# Designing a minibinder for a GIY-YIG domain-containing protein

The target is a GIY-YIG domain-containing protein from Alphaproteobacteria.

Target sequence: MLVFSRQPRGRNRSNLDLSQLQRRGQNFVYIIGSNDGGIWRSYVGWTIDLEARLDAHNTGKGAKSTRGRHWQLLYAEKHPTRGEAMSREWHLKRDRIFRKAVLPT

Starting binder: QPYLFPFLGVFLGDNGIITAEQIEELRKAAQLAYEEKKSLPVTIKTKDAIYDFLLVYDTKNGNVFVFLEKVKKLQ

Here is the predicted structure of the unmutated complex.
Amino acid sequence: MLVFSRQPRGRNRSNLDLSQLQRRGQNFVYIIGSNDGGIWRSYVGWTIDLEARLDAHNTGKGAKSTRGRHWQLLYAEKHPTRGEAMSREWHLKRDRIFRKAVLPT
Amino acid sequence: QPYLFPFLGVFLGDNGIITAEQIEELRKAAQLAYEEKKSLPVTIKTKDAIYDFLLVYDTKNGNVFVFLEKVKKLQ
Repeated sequence: MLVFSRQPRGRNRSNLDLSQLQRRGQNFVYIIGSNDGGIWRSYVGWTIDLEARLDAHNTGKGAKSTRGRHWQLLYAEKHPTRGEAMSREWHLKRDRIFRKAVLPT
Repeated sequence: QPYLFPFLGVFLGDNGIITAEQIEELRKAAQLAYEEKKSLPVTIKTKDAIYDFLLVYDTKNGNVFVFLEKVKKLQ
């Protein structure tokens, strides 16, 4: 007779989407990527709403530099305050090694 | 293009250095999350910190991305 544990080993989150990550009061720093002809480009930003911000980038309502391309989220992190997120965004924009590390090859 | 991404080179960030081997662990988890259409947690421990990553399967877009959920410094 097989005995089953209530807690499966090593597996955890069921299907999640962006809306399930977004708790009120959270600030996100993110990196989005776009592939055009096999060449990846990235953009770093901050937001309180990852889903809305990604949609804005993909509908030409985001940053001037992101218009005309299709973007996907590559990386995000959360911060408890706007100031911390904005400071992190500033540093992350300038971290060329990290930005390359999150790009697909 | 795959919705998975390998990391390039040495990772140097404000949250410390994750080794090439640990980056590969994240890449493999992202591939698995994409194939199974399920988010997967990955905890990476360095001598200085514990990083709680979530490889998020975004059902609306059919993509996987890396989410740094929590950092706990050890000293």

Every structure here is a computed model, and every effect on binding is a prediction rather than a measurement.

## Design 1

Problem: In the starting binder, our working design, Pro6 rests on target Pro104 and Leu12 grazes target Phe98. Along the binder's third strand, Phe65 meets a cluster of target leucines and Leu68 meets target Tyr75 and Glu77. Is the target predicted to be bound less tightly with valine in place of Pro6, arginine in place of Leu12, leucine in place of Phe65 and alanine in place of Leu68?

Solution: Yes, far less tightly, the prediction says. No reliable binding arrangement emerges, perhaps because two nonpolar strand residues shrink together.

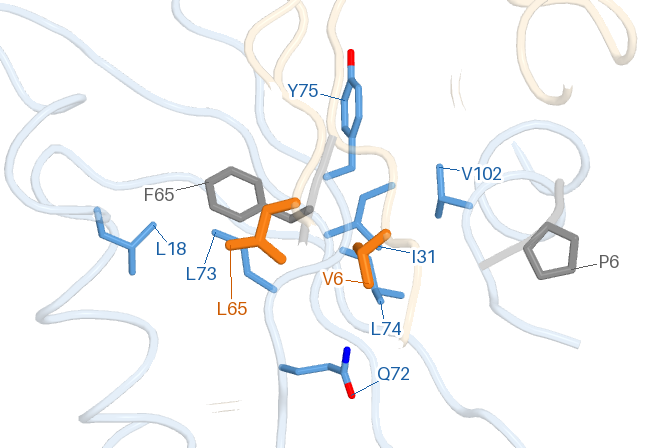
Leucine in place of Phe65 and valine in place of Pro6, overlaid on the earlier pose, with old side chains gray, new ones orange and target residues, including Leu73, Leu74 and Val102, blue. Throughout, dashed lines are the polar contacts of just the one model drawn; the description keeps to bonds found in a majority of the models.

## Design 2

Problem: Binder Tyr57 brushes target Leu16 and Asp17, while the binder's loop residue Lys60 forms a salt bridge with target Glu51. Say what isoleucine in place of Tyr57 and tyrosine in place of Lys60 do to the interaction.

Solution: They loosen the predicted interaction greatly, leaving the binder's placement uncertain. Neutral tyrosine cannot keep the salt bridge, which may contribute.

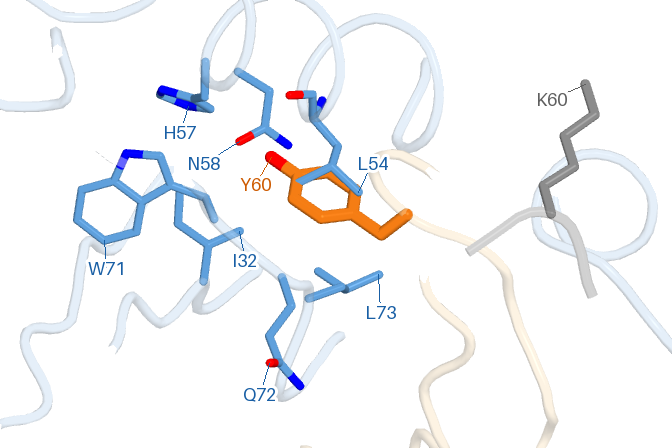
Tyrosine in place of Lys60, overlaid on the earlier pose near target Leu54, His57 and Trp71.

## Design 3

Problem: Binder Leu40 has no stable partner, Asn61 and Glu69 only skim the target, and Leu68 lies against target Tyr75 and Glu77. With alanine in place of Leu40, aspartate in place of Asn61, tyrosine in place of Leu68 and serine in place of Glu69, does the modelled binder hold on as well?

Solution: No, it is predicted to hold on far less well. Tyrosine may fit poorly at 68, but without a trustworthy pose the cause stays open.

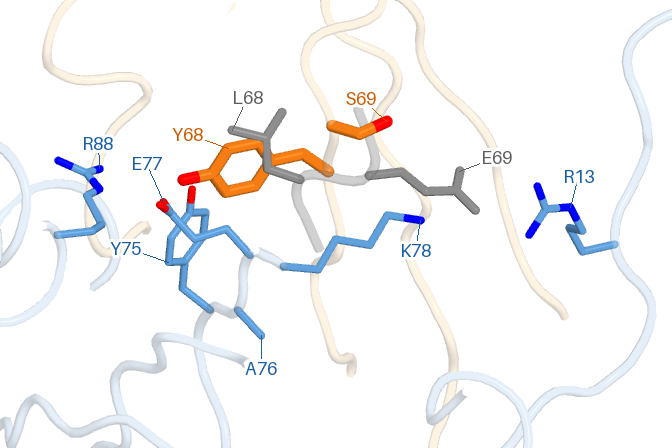
Tyrosine in place of Leu68 and serine in place of Glu69, overlaid on the earlier pose near target Tyr75, Glu77 and Lys78.

## Design 4

Problem: Binder Phe5 makes no lasting contact, while Leu8, in the first helix, touches target Thr105. Is a variant with leucine in place of Phe5 and isoleucine in place of Leu8 worth pursuing?

Solution: No, its computed binding is much worse, with no dependable pose. Isoleucine branches close to the backbone and might unsettle the helix.

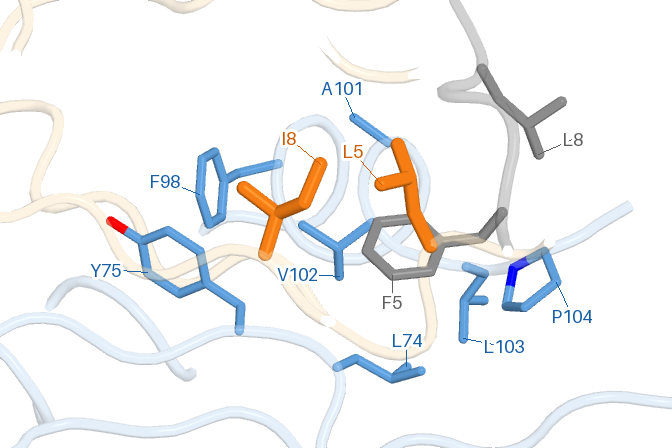
Isoleucine in place of Leu8 and leucine in place of Phe5, overlaid on the earlier pose near target Phe98, Val102 and Pro104.

## Design 5

Problem: Binder Glu24, in the second helix, has no regular partner, whereas Leu68 shares a backbone hydrogen bond with target Ala76. Is lysine in place of Glu24, with valine in place of Leu68, an upgrade over the working design?

Solution: No, it is a large predicted downgrade. The binder shifts, bringing Lys24 against target Ala101 while Val68 loses contact. Disrupted strand pairing is a plausible cause.

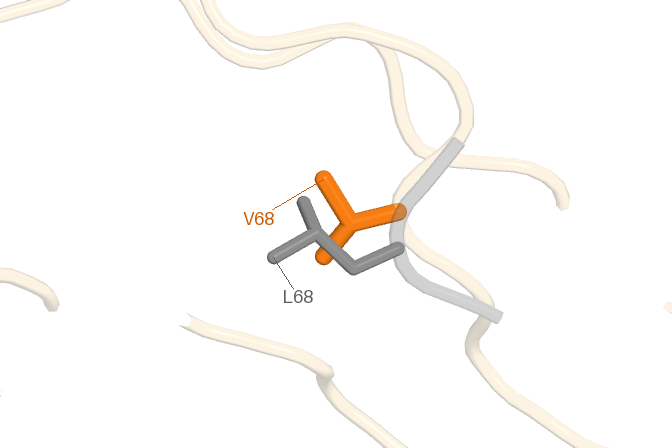
Valine in place of Leu68, with the old binder overlaid on the new pose.

## Design 6

Problem: Binder Phe5 lacks a firm contact, and Leu68 sits against target Tyr75 and Glu77. Is the target expected to be bound less tightly with tyrosine in place of Phe5 and tryptophan in place of Leu68?

Solution: Yes, the modelled binding is much looser. In a shifted pose, Trp68 keeps the old contacts and adds a backbone hydrogen bond to target Lys78, which also forms a salt bridge with binder Glu69. These gains do not explain the loss.

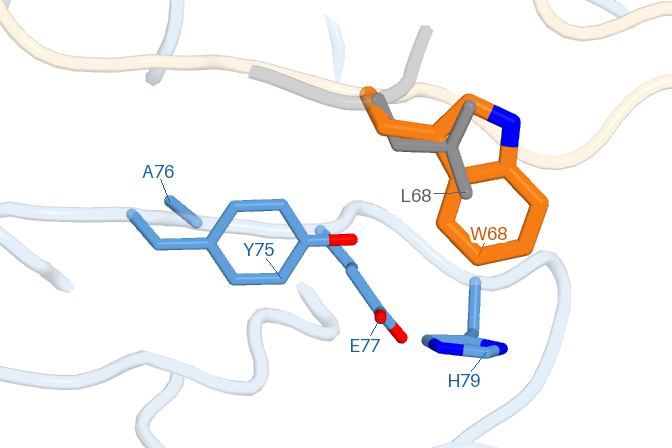
Tryptophan in place of Leu68, beside target Tyr75, Ala76 and Glu77.

## Design 7

Problem: Binder Pro6 and Phe11 touch target Pro104 and Phe98 respectively, while Phe5 is unengaged. Binder Val66 pairs its backbone with target Leu74 and Ala76. Say what glutamine in place of Phe5, asparagine in place of Pro6, alanine in place of Phe11 and proline in place of Val66 do to the interaction.

Solution: Nothing notable; the predicted interaction holds, and the mutations are not kept. Pro66, lacking an amide hydrogen, loses the bond to target Leu74. The pose shifts, however, and binder Phe7 gains target Tyr75 and Phe98, so gains may offset losses.

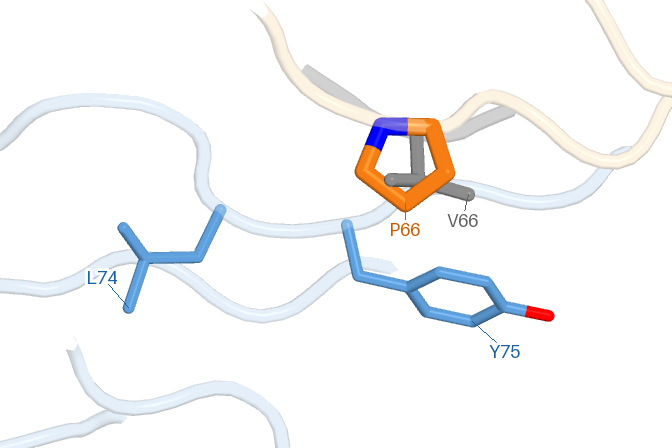
Proline in place of Val66, beside target Leu74 and Tyr75.

## Design 8

Problem: On the binder's third strand, Asn63 touches target Gln72, and Phe67 nestles among target Leu21, Phe28 and Ala76 through Lys78. With glutamine in place of Asn63 and aspartate in place of Phe67, is the binder predicted to hold on as well?

Solution: No, its modelled hold is far weaker. It adopts a different pose, with Asp67 disengaged and Gln63 grazing target Met1 and Val3. A small charged group probably cannot replace a ring on this largely nonpolar patch.

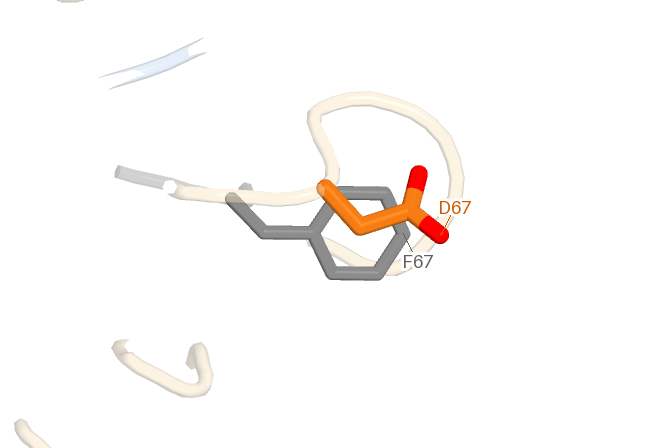
Aspartate in place of Phe67, with the old binder overlaid on the new pose.

## Design 9

Problem: Binder Pro6 meets target Pro104 and binder Pro41 meets target Asn12, while Phe7 and Lys38 make glancing contacts. Is glycine in place of Pro6, with leucine in place of Phe7, glutamate in place of Lys38 and phenylalanine in place of Pro41, worth pursuing?

Solution: No, it is expected to bind worse. As the binder shifts, Gly6 forms backbone hydrogen bonds with target Ala101 and Val102, and Phe41 reaches target Arg9. These contacts leave the decline unexplained, though flexible glycine may weaken the helix.

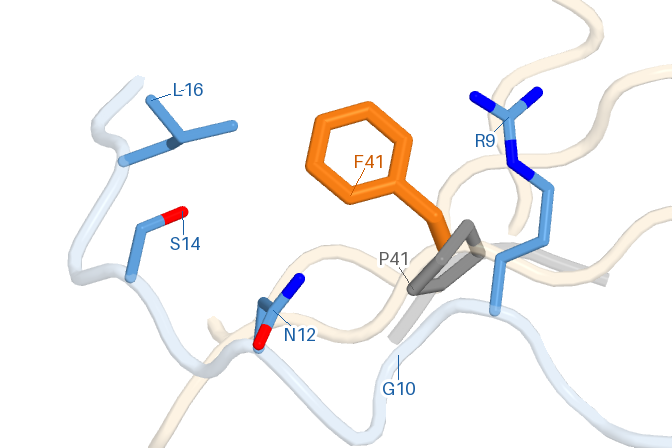
Phenylalanine in place of Pro41, near target Arg9, Asn12 and Leu16.

## Design 10

Problem: Binder Leu8 touches target Thr105, Leu12 skims the target helix around Phe98, and binder Asn63 and Phe65 lie along target Gln72 through Leu74. Are aspartate in place of Leu8, tyrosine in place of Leu12, glutamine in place of Asn63 and leucine in place of Phe65 an upgrade?

Solution: No, they are a steep predicted downgrade with no settled pose. Adding charge at 8 or removing the ring at 65 could spoil nonpolar packing.

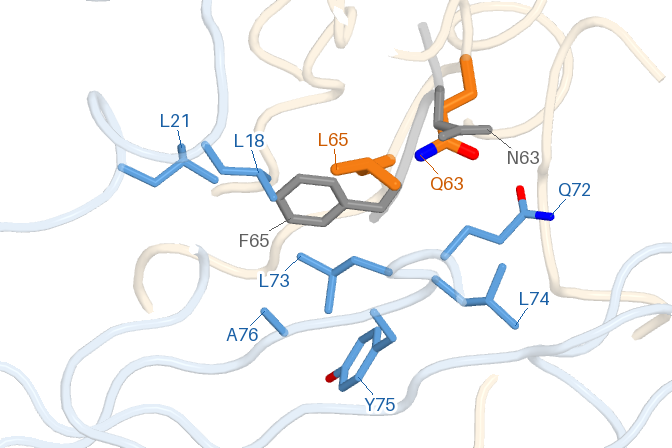
Leucine in place of Phe65 and glutamine in place of Asn63, near target Leu18, Gln72 and Leu73.

## Design 11

Problem: Binder Phe11 rests on target Phe98 and binder Phe65 on the target's leucine cluster, while Leu12 and Asn61 touch only lightly. Is the target predicted to be bound less tightly with methionine in place of Phe11, alanine in place of Leu12, leucine in place of Asn61 and glutamate in place of Phe65?

Solution: Yes, predicted binding falls sharply, and the binder cannot be placed reliably. Burying glutamate among leucines would be costly, making it a likely contributor.

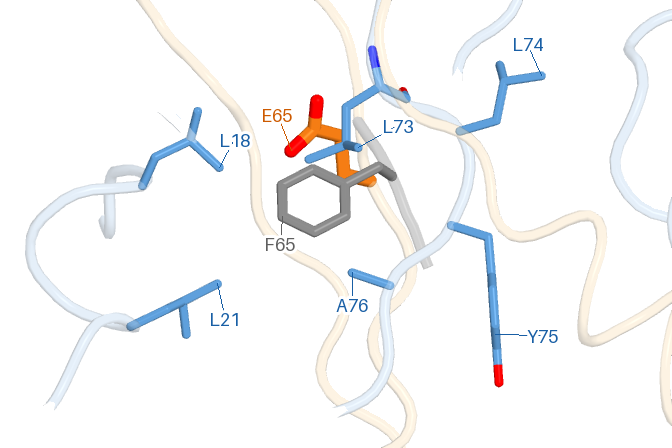
Glutamate in place of Phe65, overlaid on the earlier pose near target Leu18, Leu21, Leu73 and Leu74.

## Design 12

Problem: Binder Gln1 is unengaged, Leu4 grazes target Pro104, Phe7 grazes target Ala101, and Leu8 contacts target Thr105. Say what leucine in place of Gln1, tryptophan in place of Leu4 and valine in place of both Phe7 and Leu8 do to the interaction.

Solution: They loosen the computed interaction. Trp4 settles against target Leu74 and Pro104, but neither valine keeps a contact. Two short residues that disfavor helices may outweigh that gain.

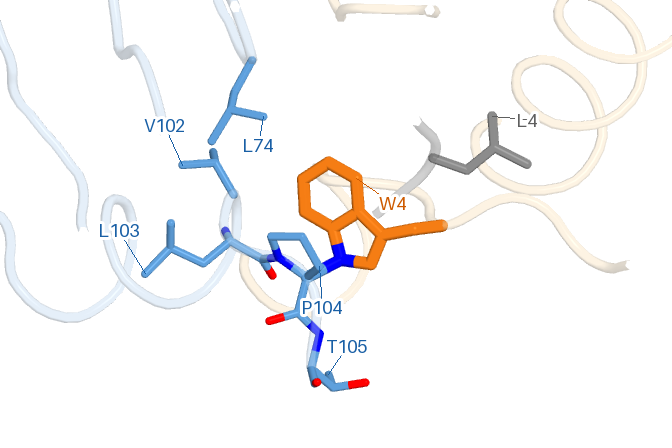
Tryptophan in place of Leu4, near target Leu74 and Pro104.

## Design 13

Problem: Binder loop residues Phe5, Asp14 and Asn15 have no consistent partners, and Asp58 skims target Leu16 through Leu18. With methionine in place of Phe5, glutamate in place of Asp14, threonine in place of Asn15 and asparagine in place of Asp58, does the modelled binder hold on as well?

Solution: No, it is predicted to hold on less well. The pose moves, with Glu14 brushing target Ile97 and Asn58 brushing target Leu18. Such faint contacts offer no clear explanation.

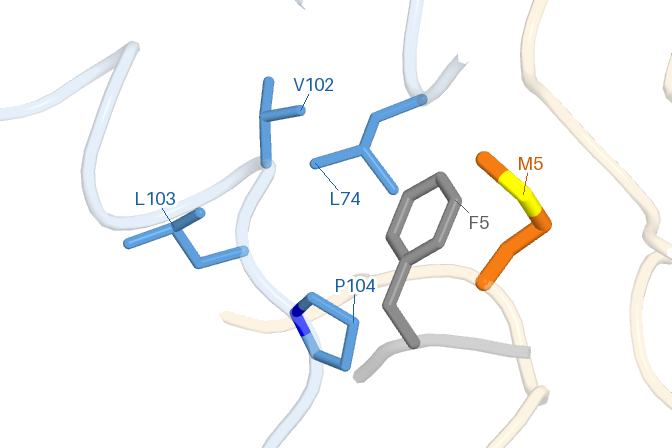
Methionine in place of Phe5, with target Leu74, Val102 and Pro104.

## Design 14

Problem: Binder Leu4 and Leu12 lightly touch the target around Pro104 and Phe98 respectively. Binder Leu8 meets target Thr105, and Thr59 meets target Asn15. Is tyrosine in place of both Leu4 and Leu12, with phenylalanine in place of Leu8 and lysine in place of Thr59, worth pursuing?

Solution: Yes, it is predicted to bind better, and all four mutations enter the working design. In the adjusted pose, Tyr4 lies against target Trp40 and Pro104, while Phe8 contacts target Ala101 and hydrogen-bonds to it backbone to backbone. Tyr12 and Lys59 make no lasting contact, so the rings at 4 and 8 seem the likelier contributors, though neither is tested alone.

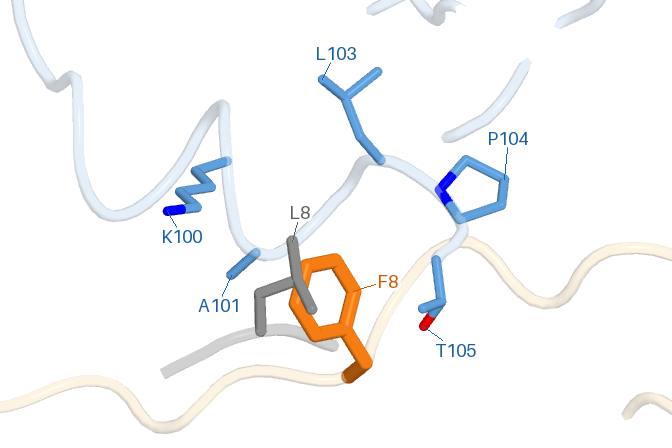
Phenylalanine in place of Leu8, near target Ala101, Pro104 and Thr105.

## Design 15

Problem: Binder Tyr4 now meets target Trp40 and Pro104, and Leu54, in the second strand, grazes target Arg13, Leu16 and Leu21. Is aspartate in place of Tyr4, with glutamate in place of Leu54, an upgrade?

Solution: No, it is a severe computed downgrade, without a credible pose. Both mutations put charge near mostly nonpolar partners, which probably discourages burial.

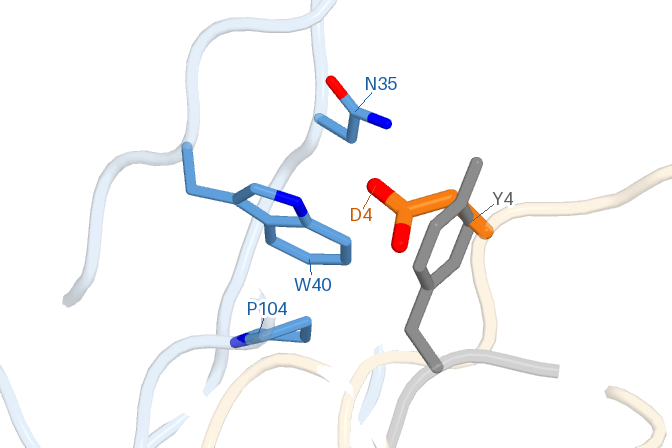
Aspartate in place of Tyr4, overlaid on the earlier pose near target Trp40 and Pro104.

## Design 16

Problem: Binder Gln22 brushes target Met1, while Leu68 touches target Tyr75 and pairs with target Ala76. Is the target expected to be bound less tightly with leucine in place of Gln22 and methionine in place of Leu68?

Solution: Yes, far less tightly by prediction, and the pose becomes uncertain. Methionine is also nonpolar, so leucine's particular shape may matter, although the mutation at 22 could also be responsible.

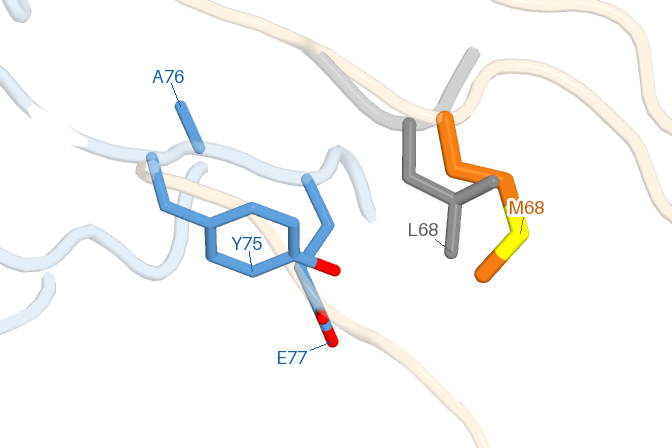
Methionine in place of Leu68, overlaid on the earlier pose beside target Tyr75, Ala76 and Glu77.

## Design 17

Problem: Gly9, in the binder's first helix, grazes target Ala101. Binder Val66 rests on target Tyr75 and hydrogen-bonds with target Leu74 and Ala76. Say what lysine in place of Gly9 and proline in place of Val66 do to the interaction.

Solution: They tighten the predicted interaction, and both join the working design. Pro66 keeps target Tyr75 and Ala76 but gives up the Leu74 bond. The binder shifts, gaining contacts with target Gln72, Ala101 and Thr105 while losing others with target Arg13, Leu16 and Leu18. Proline may favor this seating, and Lys9, though without a stable partner, may support the helix better than glycine.

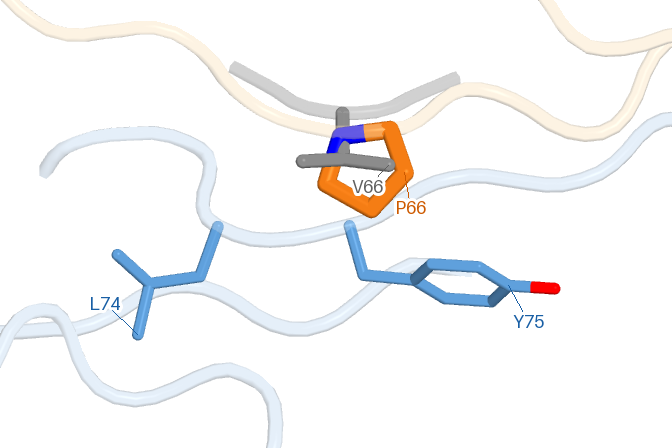
Proline in place of Val66, next to target Leu74 and Tyr75.

## Design 18

Problem: In the binder's second helix, Glu25 skims target Phe4, while Ala29 and Glu36 are unengaged. Binder Pro41 now touches target Gln7. With tyrosine in place of Glu25, asparagine in place of Ala29, glutamine in place of Glu36 and threonine in place of Pro41, is the binder predicted to hold on as well?

Solution: No, its expected hold is much weaker. None of the new residues engages the target steadily, and binder Tyr4 loses target Pro104. That distant loss suggests an indirect effect on fold or seating.

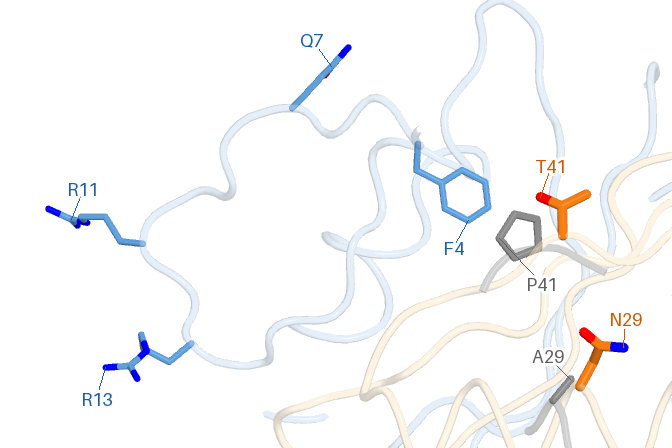
Threonine in place of Pro41 and asparagine in place of Ala29, with target Phe4, Gln7 and Arg13.

## Design 19

Problem: Binder Tyr4 rests on target Pro104 and Thr105, and Pro66 on target Tyr75. Is a variant with leucine in place of Tyr4 and valine in place of Pro66 worth pursuing?

Solution: No, its predicted binding is far worse. Leu4 contacts target Leu74, and Val66 recovers its hydrogen bond to that residue, yet the shifted binder loses Phe7's packing against target Tyr75, Phe98 and Val102. Together with design 7, this suggests that proline helps seat Phe7, although losing Tyr4 may also matter.

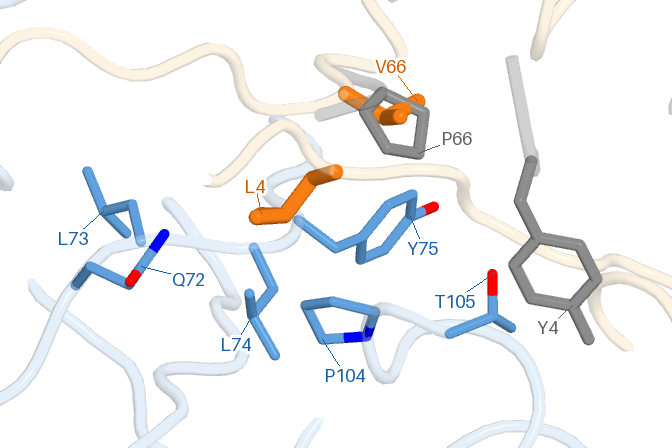
Valine in place of Pro66 and leucine in place of Tyr4, near target Leu74, Tyr75 and Pro104.

## What the predictions favor

Design 17 is the best overall, with far better predicted binding than the start. It carries the new residues Tyr4, Phe8, Lys9, Tyr12, Lys59 and Pro66.

Final binder: QPYYFPFFKVFYGDNGIITAEQIEELRKAAQLAYEEKKSLPVTIKTKDAIYDFLLVYDKKNGNVFPFLEKVKKLQ

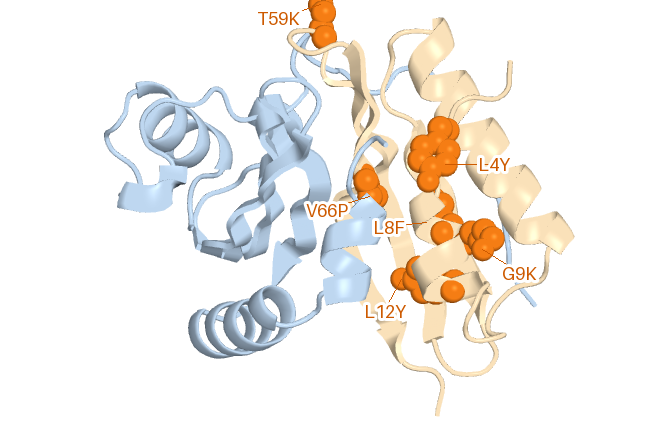
The final complex, with the target pale blue, the binder pale orange and side chains that differ from the start as orange spheres.

The predictions favor a binder strand paired with the target's backbone at Ala76 and Lys78. On that strand, aromatic Phe65 covers target Leu73 through Tyr75, and aromatic Phe67 reaches target Leu21 and Phe28. Proline suits position 66 in this setting despite costing a hydrogen bond. Leucine is the safest choice at 68: every replacement fares far worse, though always alongside other mutations.

They also favor aromatic residues near the binder's N terminus, with Tyr4 against target Pro104 and Thr105, Phe7 among target Tyr75, Phe98 and Val102, and Phe11 against target Phe98. The case for a ring at 11 is weaker, since one design with alanine there holds level.

The models argue against charge at binder positions 4, 8, 65 and 67, against valine or isoleucine at 8, and against shrinking the strand's rings. Extra hydrogen bonds and salt bridges do not ensure better predicted binding, and appear a poor trade for this nonpolar packing.